Interviewer: What is the target, and where is its site?

Designer: It is IscA from Propionibacteriales, an iron-binding protein involved in Fe-S cluster assembly. Our binder, a nanobody, is modelled against a site made mostly of strands, where hydrophobic and acidic residues lie side by side. All structures and outcomes here are computed, with no experiment to confirm them.

Interviewer: The target sequence is: MFSQFSQGAILLALTSNAALVIQSLTNSPDLPGSAGLRITALPEDQQSLSLAVAPEPAAGDTVVEEQGARVFLEPSASSMLDQMVLDAEVDAQGSVQFFLGTQSGGPSPSDDGAPA

The starting binder is: QVQLQESGGGLVQPGGSLRLSCAASGFSISNSIMSWVRQAPGEGREWVSYIRLFSGRRYYARSVKGRFTIARDNVKNTLYLLMDSLKSDDTAVYYCARLENSPDLSWLKVHWGQGTQVTVSS

Backbone model:
Amino acid sequence: MFSQFSQGAILLALTSNAALVIQSLTNSPDLPGSAGLRITALPEDQQSLSLAVAPEPAAGDTVVEEQGARVFLEPSASSMLDQMVLDAEVDAQGSVQFFLGTQSGGPSPSDDGAPA
Amino acid sequence: QVQLQESGGGLVQPGGSLRLSCAASGFSISNSIMSWVRQAPGEGREWVSYIRLFSGRRYYARSVKGRFTIARDNVKNTLYLLMDSLKSDDTAVYYCARLENSPDLSWLKVHWGQGTQVTVSS
């Protein structure tokens, strides 16, 4: 049996930090085991992304499952986020920030925040 | 009123260098997720680089890593992209972007600048 593997198939990727945050949002005892973070896009200039916990993917969603986290991408969000990575950072007070990058932008140890 | 104004684009030969600037007003870049995003003709937007909010760690697309440097000047409230070893594939409109998270994490919003054209032609 030959599995068809789409070489270079590039979906939204999750950093370890993002996966942990998404797990914490979606793995509540009040939610089914199929729950995930659903991302939708508004089709307007300079788009916003809507994020919501959903008990299951909607019809037509692309499902990304990594490191115990499930993300459901509406078709327009899937197109927008293709080849990207969703990352997260948590501060000492527990505040969370999501942000986007490219998949080739894995962790960089360079700290170049100082004024030049 | 959040505003982002890019400058520094232009026509440059392969192997050349440019420095893009993004002057920000209406918010502090030190407290925001700041990114450079580019769009080549007929293609989707590509996140080129960003700075993490809390750690200050920098991220780069594989296509530009080692050639581009993101930097910020918190006193001038200005984000920079230093581009070296430019190639024809780097031709694009470059946008400065601020990624805003809602406090309850129910939405993300990207605030875009106007863009600045970079053209690398042989």

Numbering runs sequentially along each chain, without an antibody scheme, and each trial is compared with the best binder so far, the working design. What happens to affinity with R52I+F54Y, in CDR2?

Designer: R52 forms a salt bridge with target D87 and rests against E89 and F99. F54 lies along target E89, V90, D91 and Q97, its backbone hydrogen-bonded to E89. Predicted affinity falls, and the variant has no reliable placement. Isoleucine cannot make the salt bridge, a plausible cost, but either substitution could be responsible.

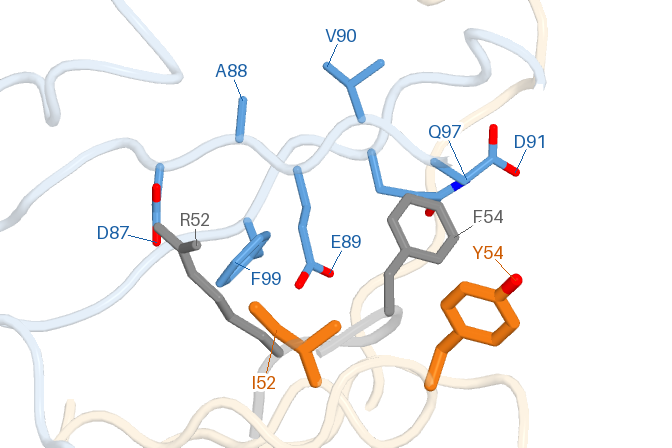
R52I+F54Y laid onto the earlier pose near target D87, E89 and F99, with old side chains gray, new ones orange and target residues blue. The close-ups each come from a single predicted structure, whose polar contacts are dashed; a bond that most other predictions lack is treated as absent in the text.

Interviewer: Is S106N, in CDR3, an upgrade?

Designer: S106 shares a backbone-to-backbone hydrogen bond with target L51. The prediction is a downgrade, with an uncertain pose. Asparagine has the same backbone groups, so its side chain may disturb the loop's shape.

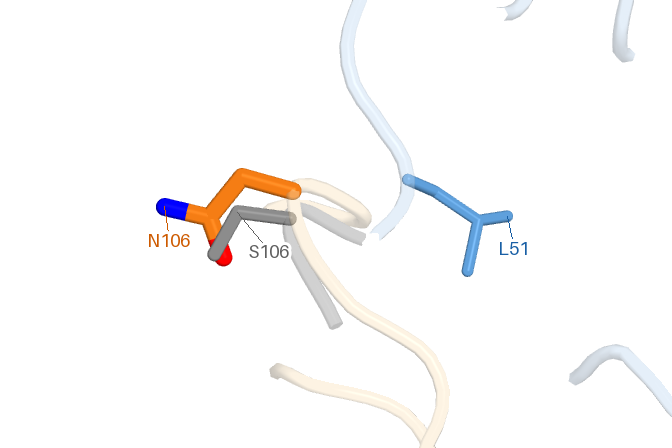
S106N beside target L51.

Interviewer: Would S55G help or hurt the interaction?

Designer: S55, in CDR2, hydrogen-bonds to target E89 through both backbone and side chain. The substitution is expected to hurt, and no dependable pose emerges. Glycine removes the hydroxyl and adds flexibility, either of which could loosen the hold on that carboxylate.

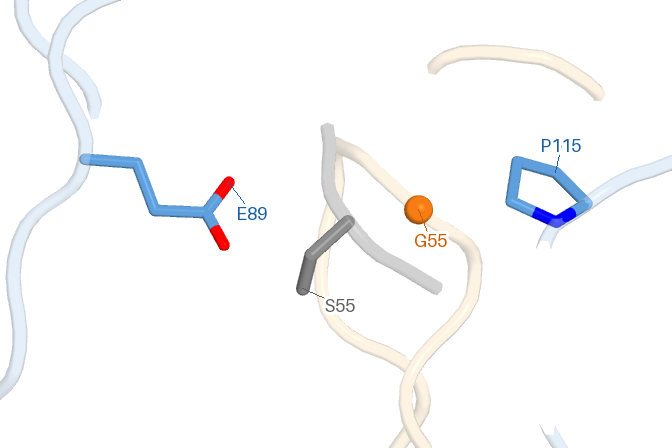
S55G with target E89 and P115.

Interviewer: Is F54L+S106D predicted to be the better binder?

Designer: F54 covers target E89 through D91 and Q97, while S106 pairs with target L51. The variant is predicted worse, its contacts unresolved. Leucine gives up the flat ring and aspartate adds charge near a hydrophobic residue, but their effects cannot be separated.

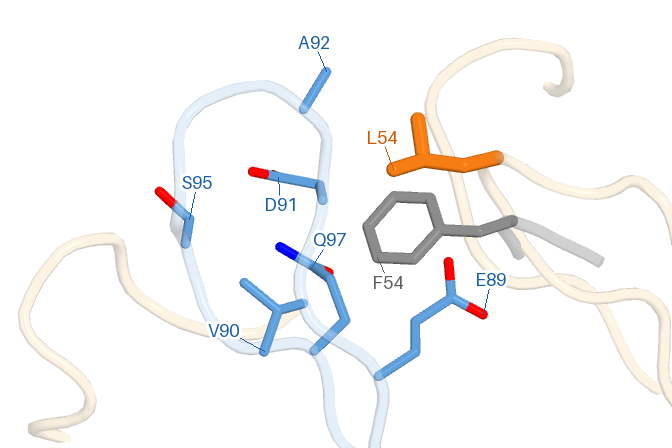
F54L near target E89, V90, D91 and Q97.

Interviewer: What happens to affinity when L53H+R58L enters CDR2?

Designer: L53 touches target Q97 and bonds to E89 through its backbone. R58 only grazes the target's tail, from D111 to A114. Computed affinity falls, without a clear pose. A polar ring at binder position 53 might fit poorly, or the lost positive charge might matter.

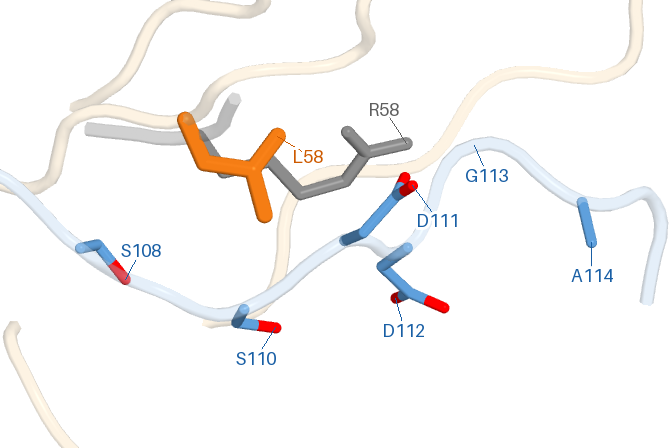
R58L laid onto the earlier pose near target D111, D112, G113 and A114.

Interviewer: Is L53I an upgrade?

Designer: This is the same leucine, beside target E89 and Q97. No, it is a predicted downgrade, and the binder's placement is doubtful. Isoleucine is similarly hydrophobic but branches closer to the backbone, which suggests that shape matters here.

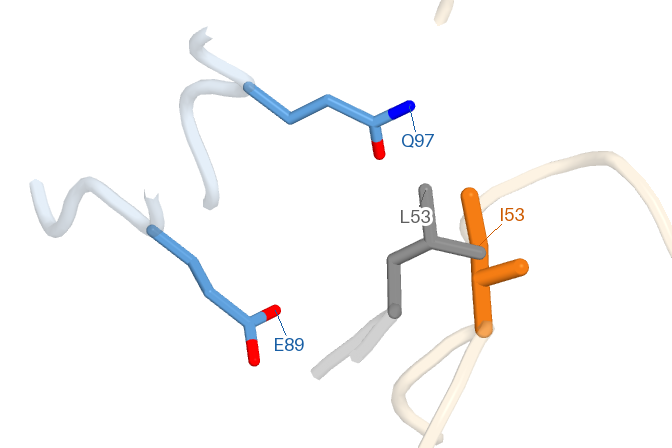
L53I with target E89 and Q97.

Interviewer: Would S106G help or hurt?

Designer: The serine's contact is that backbone bond to target L51. Glycine is predicted to hurt, leaving no trustworthy pose. Since larger and smaller replacements both lose, serine may suit the local loop geometry, though the contacts alone don't explain it.

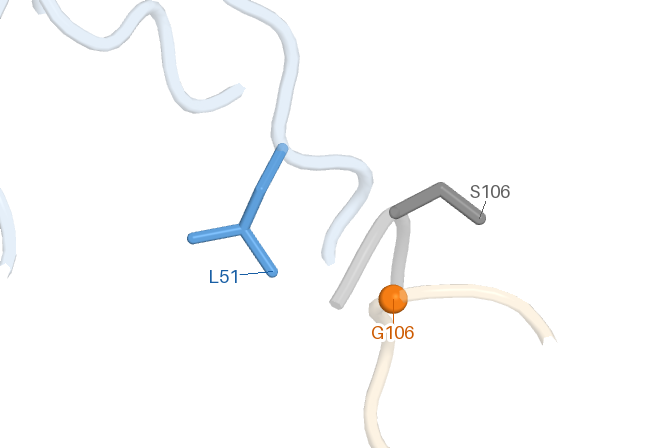
S106G laid onto the earlier pose beside target L51.

Interviewer: Is R58K+L105G predicted to bind better?

Designer: R58 brushes the target's tail, and L105, in CDR3, sits against target V96 and F98. No, it is predicted worse, with no settled arrangement. Glycine has no side chain to cover that hydrophobic patch, although this trial alone cannot assign blame.

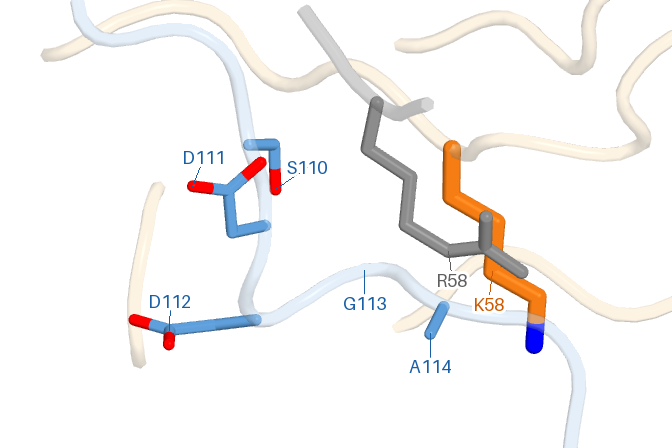
R58K near target S110, D111 and D112.

Interviewer: What happens to affinity with R58K alone?

Designer: Again, the arginine only skims target D111 through A114. Predicted affinity rises, so R58K joins the working design. Lysine stays positive and just reaches target S108 and D111, which hardly explains the gain. Elsewhere, binder I33 meets target Q97 and binder E46 meets target T102, while binder Y50 and L108 lose packing against target G101 and L49, respectively. The binder may settle differently. This also points to L105G as the liability in the previous pair.

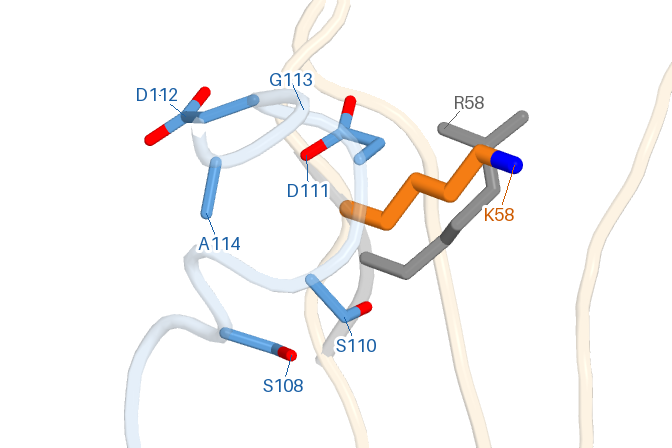
R58K with target S108, D111 and D112.

Interviewer: Is L53A+W107V an upgrade?

Designer: L53 now contacts target F99 as well as Q97 and E89. W107, in CDR3, lightly brushes target L49, S50 and L51. The pair is a large predicted downgrade and cannot be placed reliably. Both side chains shrink, so lost packing or lost loop support could contribute.

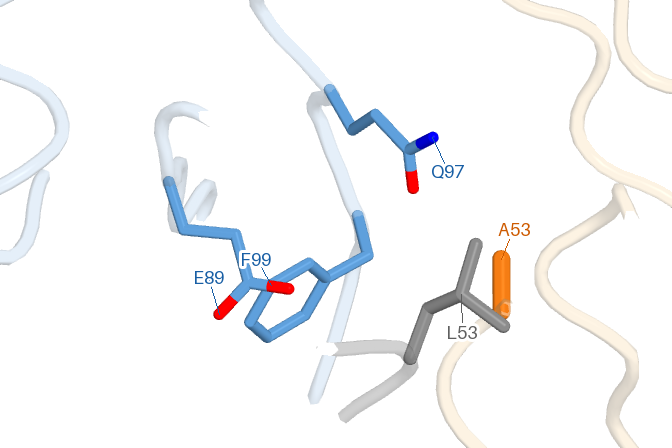
L53A near target E89, Q97 and F99.

Interviewer: Would V110I, in CDR3, help or hurt?

Designer: V110 makes only glancing contact with target Q47. The substitution is predicted to help and is carried forward. I110 forms a backbone-to-backbone hydrogen bond with target Q47, and binder L108 regains its packing against target L49. The extra carbon may seat this stretch of CDR3 more snugly along the target strand.

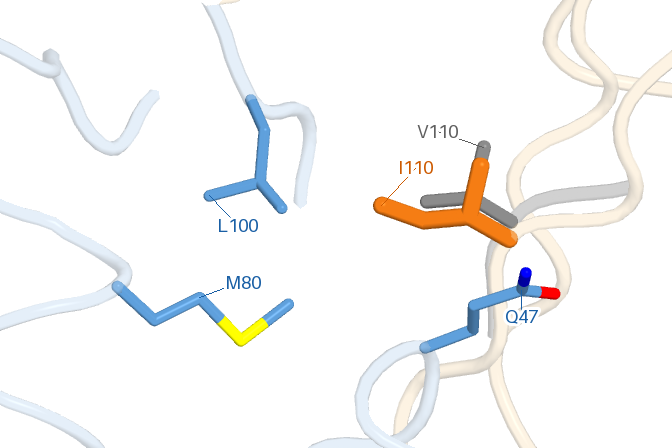
V110I with target Q47, M80 and L100.

Interviewer: Is the L99I variant predicted to be the better binder?

Designer: Binder L99, in CDR3, leans on target F99 and L100. No, it is predicted worse, so the working design stays. I99 keeps only target F99. Binder W47 also loses a backbone hydrogen bond to target T102, while binder R57 gains contact with target P115. In these surroundings, the losses probably outweigh the gain.

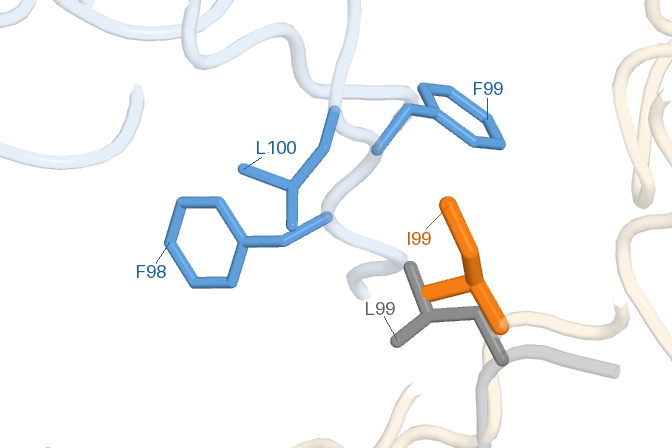
L99I beside target F98, F99 and L100.

Interviewer: What does L108F do to affinity?

Designer: L108, in CDR3, pairs its backbone with target L49 and tucks its side chain among L49, L51 and F98. Predicted affinity falls sharply, and no credible pose remains. The ring may be too bulky to fit while the backbones stay paired.

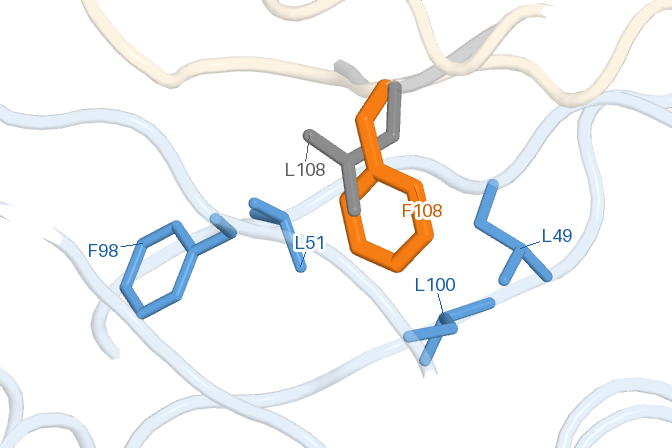
L108F among target L49, L51, F98 and L100.

Interviewer: Is L108W an upgrade?

Designer: It replaces the same leucine among target L49, L51 and F98. No, it is a severe predicted downgrade, also without a convincing pose. Both aromatics fare badly, suggesting that this hydrophobic spot has limited room.

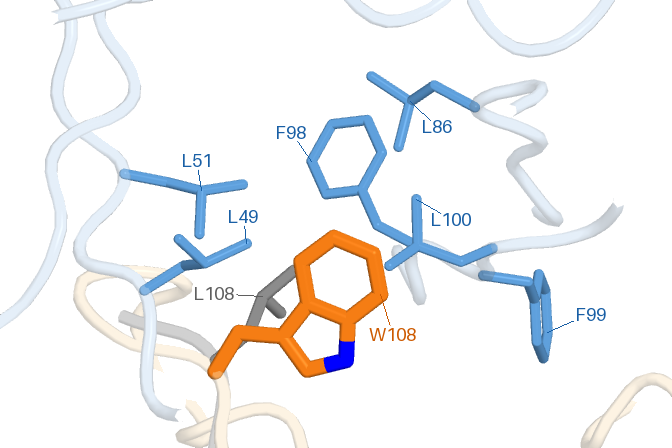
L108W with target L49, L51, L86 and F98.

Interviewer: Would R52S help or hurt?

Designer: R52 holds the salt bridge to target D87 and lies against E89 and F99. Serine is expected to hurt greatly. Its contacts are uncertain, but a short, neutral side chain presumably supplies neither the charge pairing nor the packing.

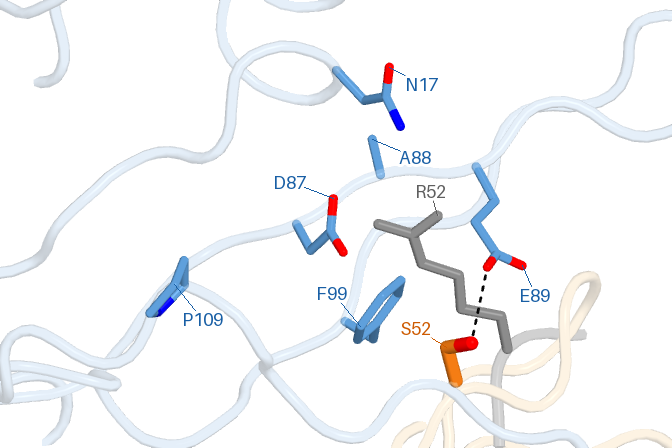
R52S near target D87, E89 and F99.

Interviewer: Is R52D predicted to bind better?

Designer: The same arginine faces target D87, E89 and F99. No, the variant is predicted far worse, with no reliable geometry. Aspartate could repel those acids, but neutral serine also loses heavily, so the missing arginine is the likelier common cause.

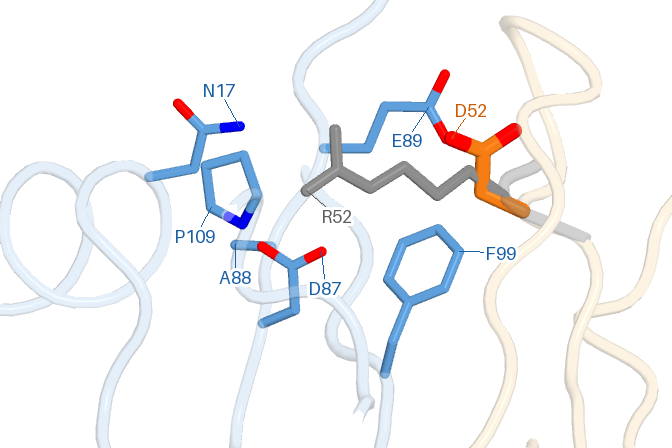
R52D near target D87, E89 and F99.

Interviewer: What happens to affinity with I33G+L99I?

Designer: I33, in CDR1, rests on target F99, and binder L99 touches target F99 and L100. Predicted affinity rises, and both substitutions enter the working design. G33 only grazes target Q97 and F99, while the I99 backbone hydrogen-bonds to target Q97. Binder Y50 gains packing against target L100, and binder N101 bonds to the backbone of target V96. In exchange, binder L105 and L108 lose contact with target F98 and L51, respectively.

Since L99I alone loses on the same background, glycine may make room for this closer approach. I33G is never tried alone, so whether it needs L99I is unknown.

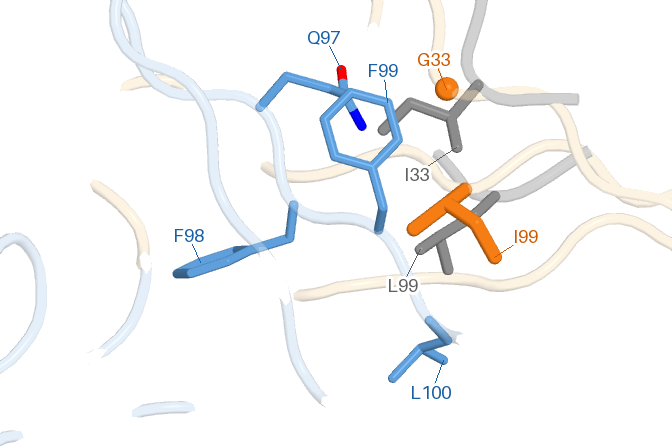
I33G+L99I with target Q97, F98, F99 and L100.

Interviewer: Is R57K+K58S an upgrade?

Designer: In CDR2, R57 skims target D111 and D112, and K58 now skims target P115. It is more of a predicted sidegrade and is not kept. Neither new residue holds a steady contact, and binder Y59 and R62 lose target P109 and G105, respectively. These contacts with the tail seem to contribute little.

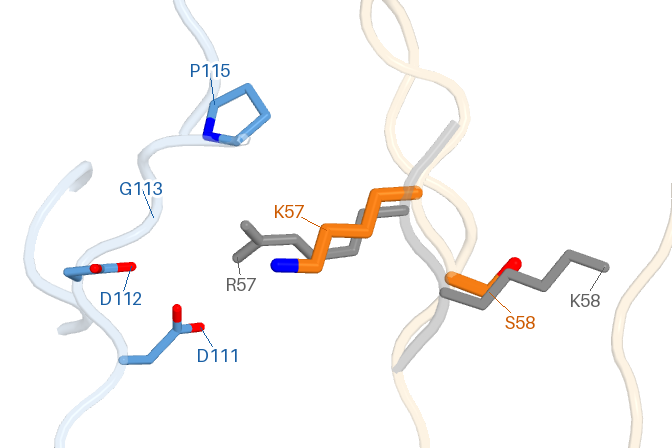
R57K+K58S near target D111, D112 and P115.

Interviewer: Would F54E+L105Y help or hurt?

Designer: F54 still covers target E89, V90, D91 and Q97, and L105 now touches target L25 and V96. The pair is predicted to hurt. E54 keeps the backbone bond to target E89 but loses V90 and Q97, and it puts negative charge close to D91. Y105 retains the leucine's contacts and adds a hydrogen bond to the backbone of target V96. Repulsion and lost packing at E54 look the likelier cause, though neither substitution is isolated.

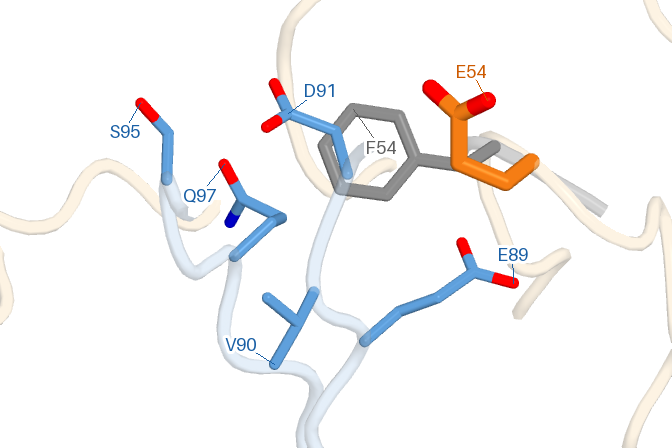
F54E beside target E89, V90, D91 and Q97.

Interviewer: Which design ranks best overall?

Designer: The one carrying I33G+R58K+L99I+V110I. It is predicted to bind far better than the start, with a confidently modelled interface. Its sequence is: QVQLQESGGGLVQPGGSLRLSCAASGFSISNSGMSWVRQAPGEGREWVSYIRLFSGRKYYARSVKGRFTIARDNVKNTLYLLMDSLKSDDTAVYYCARIENSPDLSWLKIHWGQGTQVTVSS

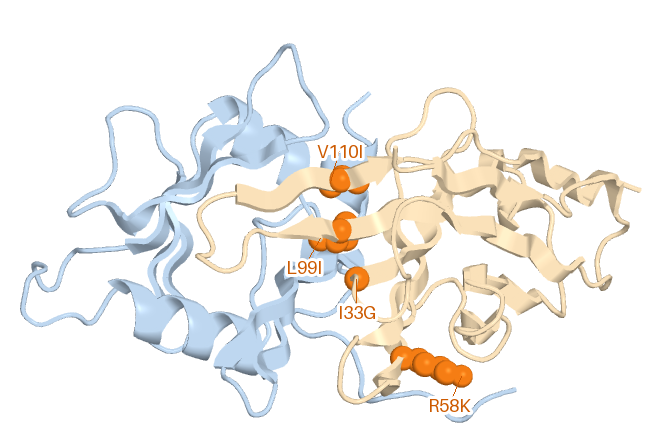
The whole final complex, with the target pale blue, the binder pale orange and side chains that differ from the start as orange spheres.

Interviewer: What does this target want from a binder?

Designer: The predictions favor a CDR2 that complements the target's acids. That means arginine at binder position 52 for target D87, then leucine, phenylalanine and serine at 53 to 55, whose backbones, along with the serine hydroxyl, hold target E89.

In CDR3, they favor backbone pairing of S106, L108 and I110 with target L51, L49 and Q47, respectively. Binder N101 supplies hydrogen bonds along target V96 to F98, and binder L105 gives hydrophobic cover to target L25 and V96. Isoleucine at binder position 99 is favored when glycine occupies 33. The binder's aromatic W47 and Y50 cover the surface around target L100, though neither is varied.

They disfavor replacing binder R52, putting aromatic bulk at 108, or placing glycine at 55, 106 and apparently 105. Acidic side chains facing the target's acids look risky, and even the conservative L53I loses. Binder positions 57 and 58, at the edge, appear more forgiving.